The target is the pathogenicity locus protein of Bacillus weihaiensis, or possibly one domain of it.

Target sequence: MKNKTPKLPLSQEQKSLLRKKKMKICDIHRLHIEEIQEIFSLTIEEAKTLKGLASFQAIPSIGYELAYKMVHLLGFYRVDQLRMKKWPDVFQQLEQTLGCWTDSCVEDQIICIIHHVNNPDSEKVWYDFTQERKEYRMKHGYPDTRPTMPWYEK

Starting nanobody, numbered sequentially along the chain: QVQLVESGGGLVQAGGSLRLSCAASGFTFGVWRMEWYRQAPGKEREGVAAIADSGHGTRYADSVKGRFTISRDNAKNTVYLQMNSLKPEDTAVYYCNVEVQRPRRPSKDYWGQGTQVTVSA

Predicted starting complex, target first:
């Protein structure tokens, strides 16, 4: 896995704290919550948010926009919280929280996240899962409770 | 009705460049991933490049990485494929594709008519 730099809401002062400890922004996802709290003088909730945003962006092809949804909309702050989850259920939870149905790129990215939870050394990217999603939805469809408003109309 | 119309194909010498365009209509263009595929005579159709709705997130077949660039102009409802350093093995009909998603039914793929690219040695 390559060490890409995540997009994180860090102030210039917080970036300086990292430099003093000879740490890179891409290293934050390896820290325990308590370490993040101490380094940045954060509340536990702020540290959970930063941990989650960094951790999801460490997954190949997963950027800030999806990490934001996982953390702020779904409340996940560690990748291992997804170990027992199935991607159709996580995607359904996201759409219910949004109040709208969203495009398949978001769906494919959630499949990618679940894949990486169970296969940490994988280099697969989200568009490698498009065919799996198409086959699943051809066979099973979407739940009857799926929101009817599309994301592009909110 | 969904329509995709490719243009920009033609005959070019190896090492040359072409720029393909795909004009889209009949759907909300800016919200869907767009893709380019190609099919050489006697071969299966293969994916070449894909681009997300925002323009973030591109994918390329290994055979075209570094030579081809996909882009889109959501204001003009158009997706492009810039093809540089063309090789004879790039000779194929190139197709534009969109997967249009619907809340209650499986998604539907739409294809253009294709545009011929021929690369001479």
């Amino acid at each position: 896995m390559k060490n890409k730099t995540p997009k994180l809401p860090l102030s210039q002062e917080q970036k300086s704290l990292l430099r003093k400890k000879k740490m890179k922004i891409c290293d934050i996802h390896r820290l325990h919550i308590e370490e993040i709290q101490e380094i940045f003088s954060l509340t536990i909730e702020e540290a959970k948010t930063l941990k989650g945003l960094a951790s999801f962006q460490a997954i190949p092809s997963i950027g800030y926009e999806l990490a934001y949804k996982m953390v702020h909309l779904l409340g996940f702050y560690r990748v291992d919280q997804l170990r027992m989850k199935k991607w159709p259920d996580v995607f359904q939870q996201l759409e219910q929280t949004l109040g709208c149905w969203t495009d398949s790129c978001v769906e494919d990215q959630i499949i990618c996240i679940i894949h990486h939870v169970n296969n940490p050394d994988s280099e697969k990217v989200w568009y490698d899962f498009t065919q799996e999603r198409k086959e699943y939805r051809m066979k099973h469809g979407y739940p009857d409770t799926r929101p009817t408003m599309p994301w592009y109309e909110k | 009705q969904v329509q995709l119309v490719e243009s920009g194909g033609g005959l070019v010498q190896a090492g040359g460049s072409l720029r393909l365009s795909c004009a889209a209509s009949g759907f909300t263009f800016g919200v869907w991933r767009m893709e380019w595929y190609r099919q050489a005579p006697g071969k299966e159709r293969e994916g070449v490049a894909a681009i997300a709705d925002s323009g973030h997130g591109t994918r390329y077949a290994d055979s075209v990485k570094g030579r081809f660039t996909i882009s889109r102009d959501n204001a003009k409802n158009t997706v492009y494929l810039q093809m540089n350093s063309l090789k004879p093995e790039d000779t194929a009909v190139y197709y534009c594709n969109v997967e249009v998603q619907r809340p209650r039914r499986p998604s539907k793929d739409y294809w253009g008519q294709g545009t011929q690219v021929t690369v001479s040695a």

All structures and outcomes here are computational predictions, not laboratory measurements.

The first mutant, V31D in the binder's CDR1, is predicted to be damaging. V31 rests against the target's W151 and Y152, and a carboxylate is probably a poor substitute for a nonpolar group beside these rings. The mutant cannot be placed reliably, so its contacts are unknown and the starting nanobody remains the working design.

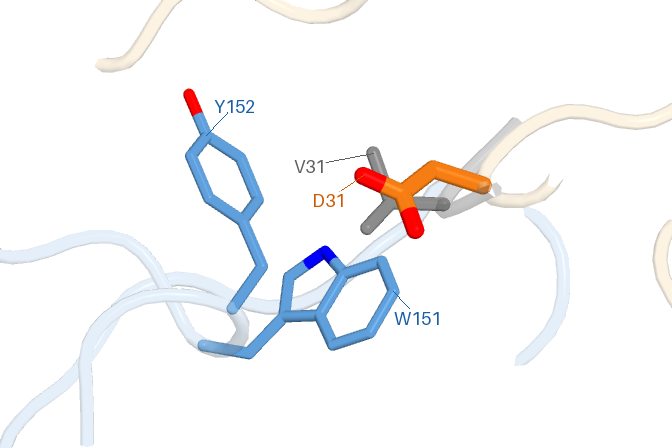
V31D beside target W151 and Y152, with the old side chain in gray, the new one in orange and target residues in blue. Here and below, any dashes link polar atoms that lie close in one sampled model; the description keeps to bonds found in a majority of the models.

With A52F in CDR2, predicted affinity rises sharply. Alanine makes no lasting contact, whereas phenylalanine reaches the target's C105, W126 and Y127, apparently covering a hydrophobic patch. Binder H56 also gains contact with target C105 and a hydrogen bond to Q109, while binder W32 meets target Y152. This mutant becomes the working design.

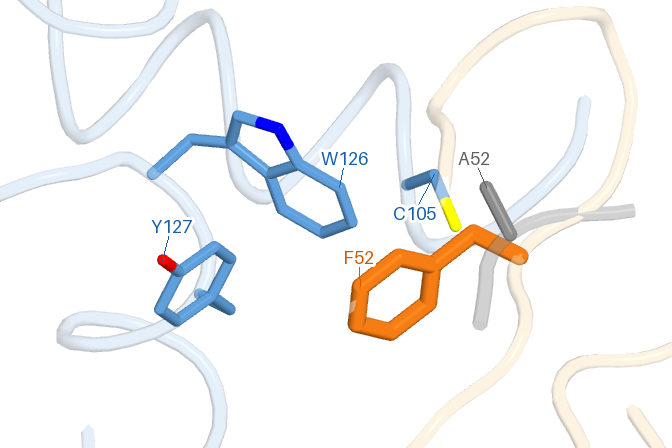
A52F with target C105, W126 and Y127.

R102M in CDR3 is predicted to be tolerated, with little net change. The arginine only grazes the target's W101, Y142 and R146. Methionine hydrogen-bonds to R146 through its own backbone, an interaction that needs no particular side chain. The swap is not kept.

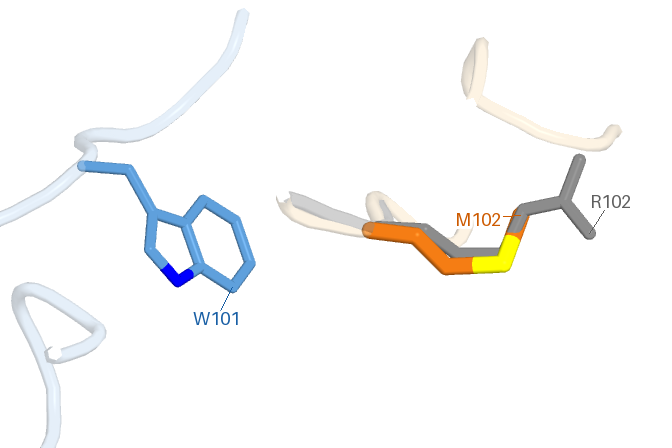
R102M with target W101.

Predicted affinity is higher with A50G, at the start of CDR2. Neither residue makes steady contact with the target, and the mutant actually loses the contacts of binder F52 with target Y127 and binder H56 with target W126. The contacts do not explain the gain. G50 joins the working design.

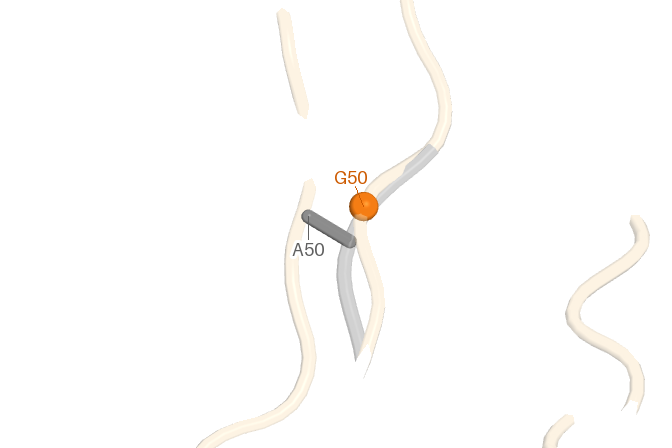
A50G, with no target residue close enough to be drawn.

The CDR3 combination E99L, Q101H and P106W is predicted to be severely damaging. In the working design, E99 forms a salt bridge with target R133 and a hydrogen bond to S104, Q101 hydrogen-bonds to the backbone of target T102 and S104, and P106 lies against target R137 and M138. Leucine cannot preserve the salt bridge, and the new rings may fit poorly. However, the mutant's placement is uncertain and no swap can be singled out. All are discarded.

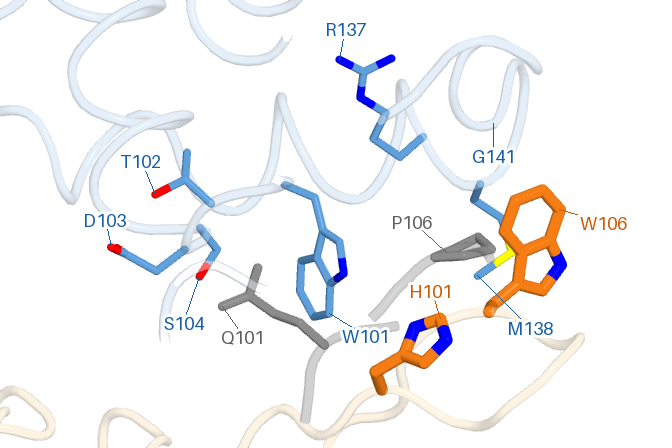
Q101H and P106W laid onto the earlier design's pose, with target W101, T102, D103, S104, R137 and M138.

Predicted affinity falls steeply with D53P in CDR2. The aspartate lies against target W151, which proline only brushes. Binder R33 loses its salt bridge to target D108 and its hydrogen bond to T130, pairing with D103 instead, and binder V31 leaves W151. The proline seems to disturb neighboring contacts in this background, and it is not kept.

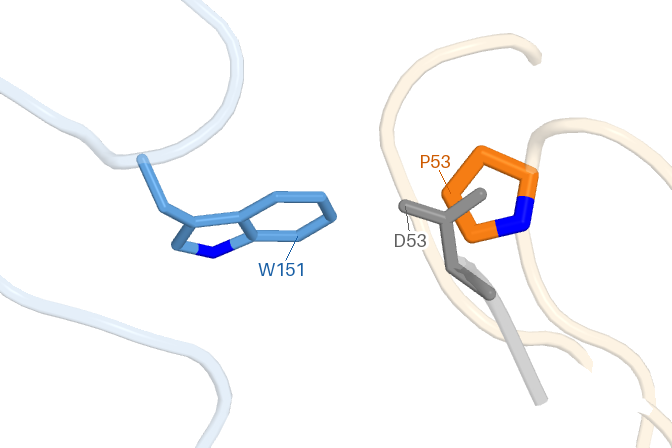
D53P with target W151.

Combining V31A in CDR1 with E99T and S107L in CDR3 gives much lower predicted affinity. Alanine offers less surface to target W151 and Y152, while the other swaps remove the charge and the hydroxyl that engage target R133. Any of these could matter, and no dependable model of the complex emerges to distinguish them. The working design is unchanged.

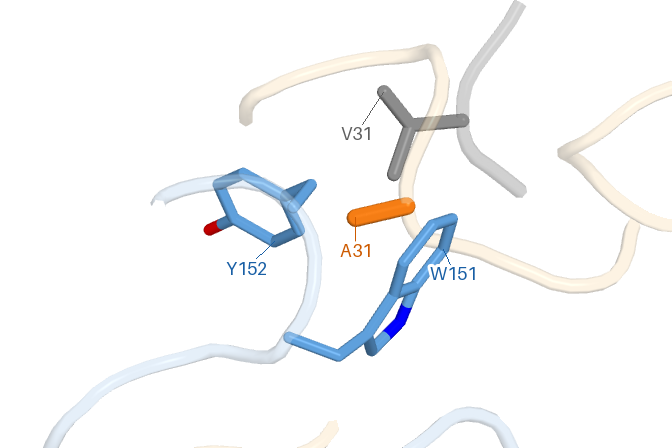
V31A with target W151 and Y152.

G30R in CDR1, together with D53P and Q101R, is predicted to be strongly damaging. Position 30 makes no steady contact before or after, and position 53 loses target W151. R101 exchanges the glutamine's hydrogen bonds for salt bridges to target E107 and D108, but sits near the like charge of R133. Binder R33 again loses D108 and T130. Because D53P alone has a similar effect, the arginines cannot be judged separately. The mutant is set aside.

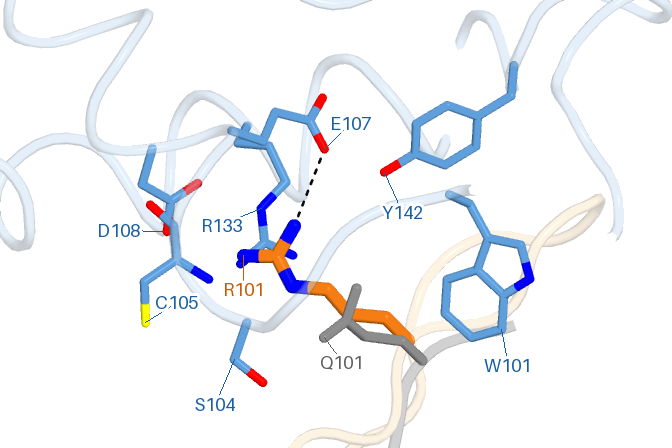
Q101R with target W101, S104, E107, D108 and R133.

F52L makes predicted affinity fall sharply. Leucine still touches the target's C105 and W126, although binder W32 loses target Y152. Hydrophobicity alone thus seems insufficient here, and a broad, flat ring probably fits the patch better than a branched chain. F52 stays.

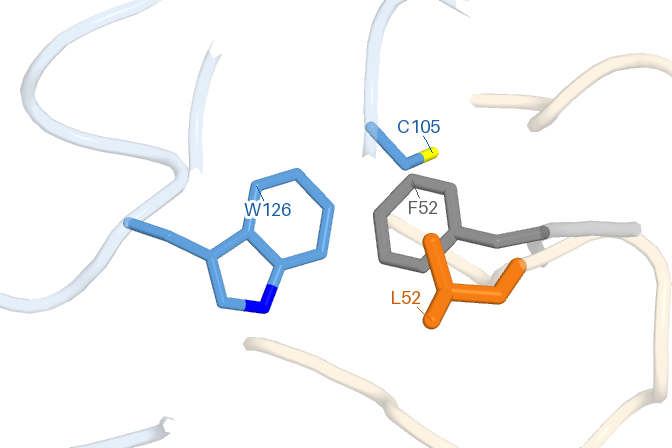
F52L with target C105 and W126.

Together, I51L and D53P in CDR2 and Q101D in CDR3 are predicted to be advantageous. Position 51 remains out of steady contact. P53 now sits against target D103 and C105 instead of W151. D101 keeps the glutamine's contacts with target W101, D103 and S104, and hydrogen-bonds to both the backbone and side chain of S104, though no longer to T102. Binder F52 regains target Y127 and binder R102 gains a backbone hydrogen bond to target R146, while binder E99 loses its bond to S104.

No single swap can take the credit, but the contrast with D53P alone suggests that the proline's effect depends on its companions. This mutant becomes the working design.

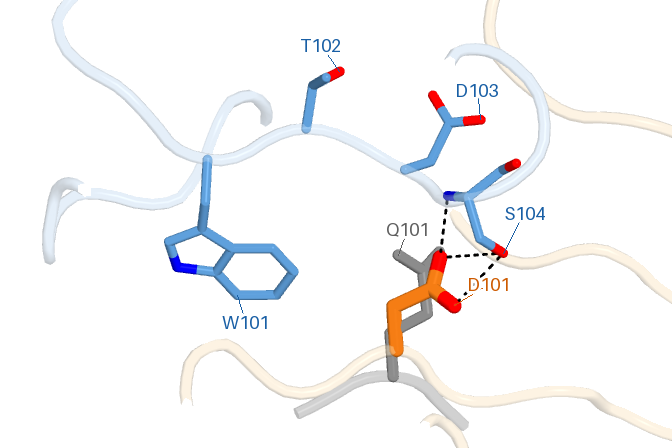
Q101D with target W101, T102, D103 and S104.

Predicted affinity is essentially unchanged by D101E. Glutamate reproduces the aspartate's contacts, including the hydrogen bonds to target S104, so the site appears to accommodate an extra methylene. D101 is retained.

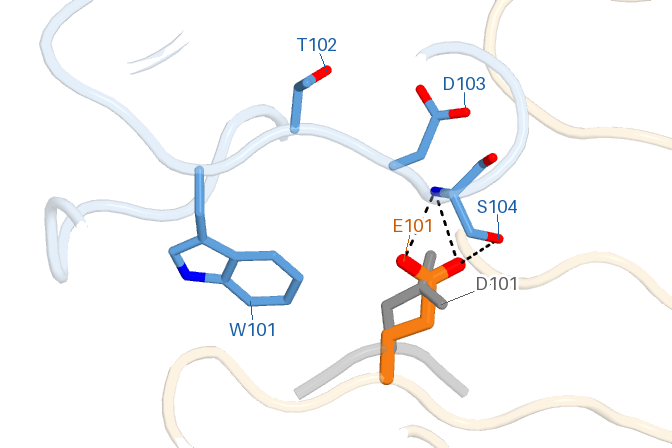
D101E with target W101, T102, D103 and S104.

With F52S and P53N in CDR2 and R105K in CDR3, predicted affinity is lower. S52 keeps target W126 but loses C105 and Y127. N53 hydrogen-bonds to target D103 and touches W151, while K105, like the arginine, only skims target Y142. Removal of the ring at 52 is a plausible cause, given F52L, but is not isolated here. None of the swaps is kept.

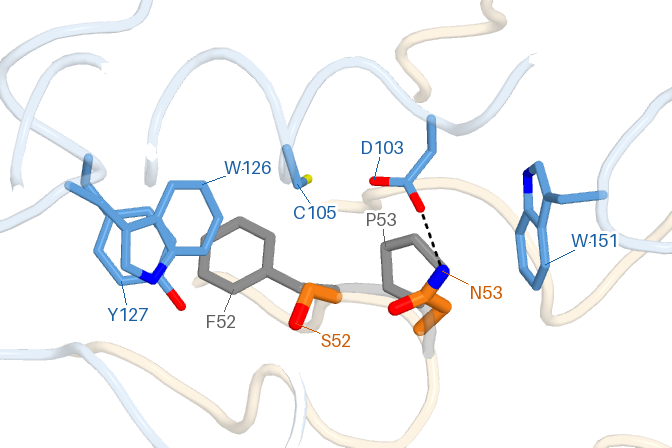
F52S and P53N with target D103, C105, W126, Y127 and W151.

T28K in CDR1, with D101N and P106V in CDR3, is predicted to be tolerated, leaving matters about even. K28 makes fuller contact with target Y152 than threonine does, and V106 adds target K134 to the proline's R137 and M138. N101 preserves the hydrogen bonds to target S104, suggesting that hydrogen bonding matters more than negative charge at this position. The working design stays as it is.

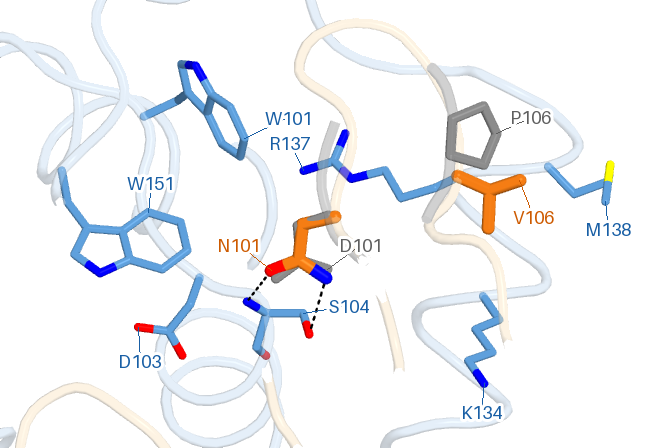
D101N and P106V with target W101, D103, S104, K134, R137 and M138.

S107G in CDR3 is predicted to be highly damaging. The serine hydrogen-bonds to target R133, whereas glycine makes no lasting contact. Binder R33 gains hydrogen bonds to target S104, evidently without compensating. The missing hydroxyl probably accounts for the loss, perhaps along with a more flexible loop. S107 is retained.

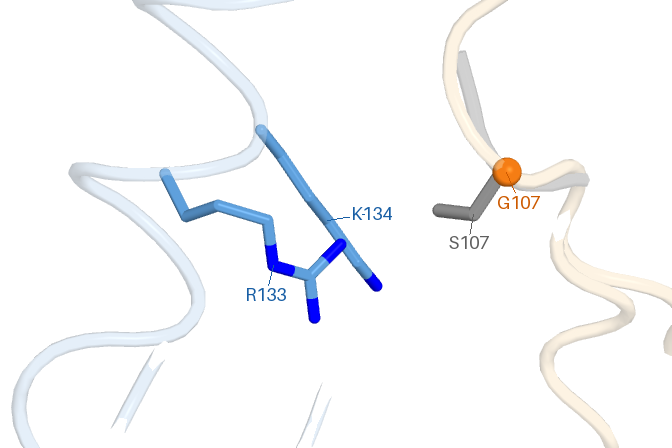
S107G with target R133 and K134.

Predicted affinity barely moves with R104S in CDR3. The arginine lies along target R146 and hydrogen-bonds to its backbone, and serine gives up these contacts. They appear to contribute little, perhaps because they are exposed to solvent. The swap is not adopted.

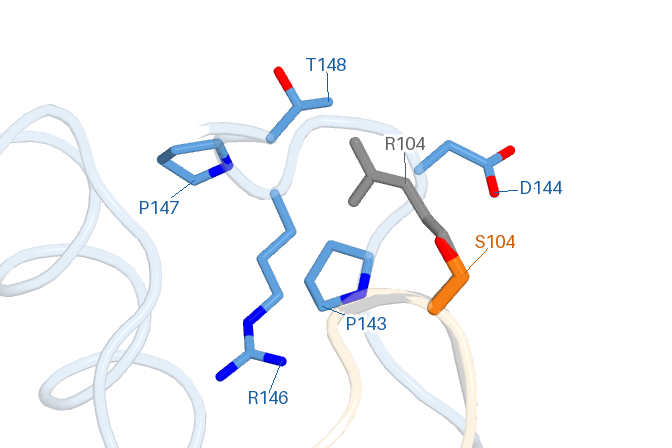
R104S with target P143, D144, R146, P147 and T148.

Predicted affinity is far lower when F52D is combined with the CDR3 swaps R102F and D109Q. D52 touches target W126 but not C105 or Y127, and Q109 cannot maintain the aspartate's salt bridge to target K134. F102 keeps the backbone hydrogen bond to target R146. A charge on the hydrophobic patch and the lost ion pair are both plausible causes, and the mutant is discarded.

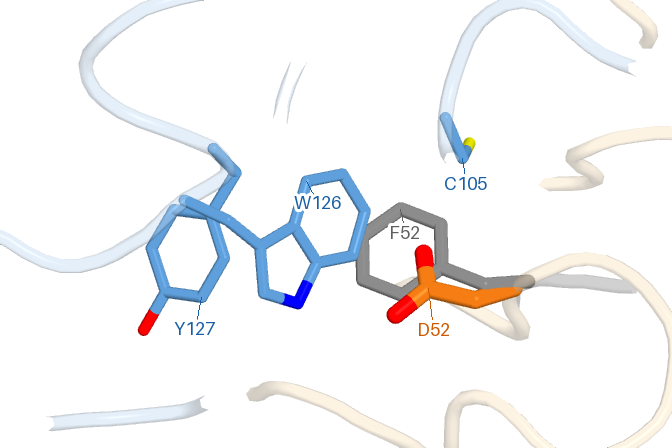
F52D with target C105, W126 and Y127.

P53F is predicted to be tolerated, with no clear gain or loss. Proline's contacts with target D103 and C105 disappear, and phenylalanine finds no steady partner, while binder H56 gains a hydrogen bond to D103. Unlike its neighbor at 52, this position seems to gain nothing from an aromatic ring. P53 stays.

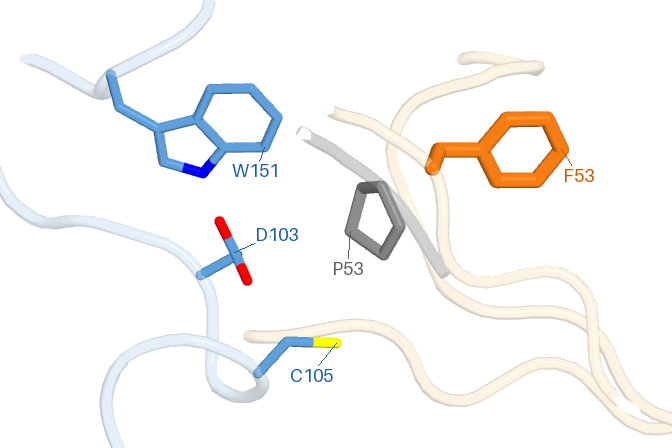
P53F with target D103, C105 and W151.

The best design overall carries A50G, I51L, A52F, D53P and Q101D. Its interface is modelled with confidence, and its predicted affinity is far higher than that of the starting nanobody.

Final sequence: QVQLVESGGGLVQAGGSLRLSCAASGFTFGVWRMEWYRQAPGKEREGVAGLFPSGHGTRYADSVKGRFTISRDNAKNTVYLQMNSLKPEDTAVYYCNVEVDRPRRPSKDYWGQGTQVTVSA

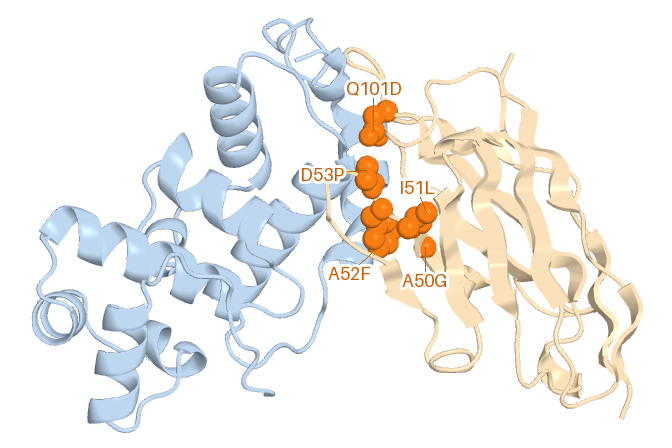
The final complex, with the target in pale blue, the binder in pale orange and the side chains that differ from the start as orange spheres.

Against this target, the predictions most clearly favor phenylalanine at binder position 52, covering target C105, W126 and Y127, and serine at 107, hydrogen-bonded to target R133. They also favor valine over aspartate at 31, beside target W151 and Y152, and glycine over alanine at 50, for reasons the contacts do not reveal. At 101, aspartate, glutamate and asparagine all appear suitable partners for target S104. The modelled salt bridges of binder R33, E99 and D109, to target D108, R133 and K134 respectively, seem worth preserving, although none is tested by a lone swap at those positions.

Binder positions 102 and 104 appear more permissive, while the effect of a change at 53 depends on the surrounding sequence. The predictions argue against replacing the ring at 52 with a smaller or charged side chain, placing an acid at 31, removing the hydroxyl at 107, or introducing P53 without its accompanying swaps.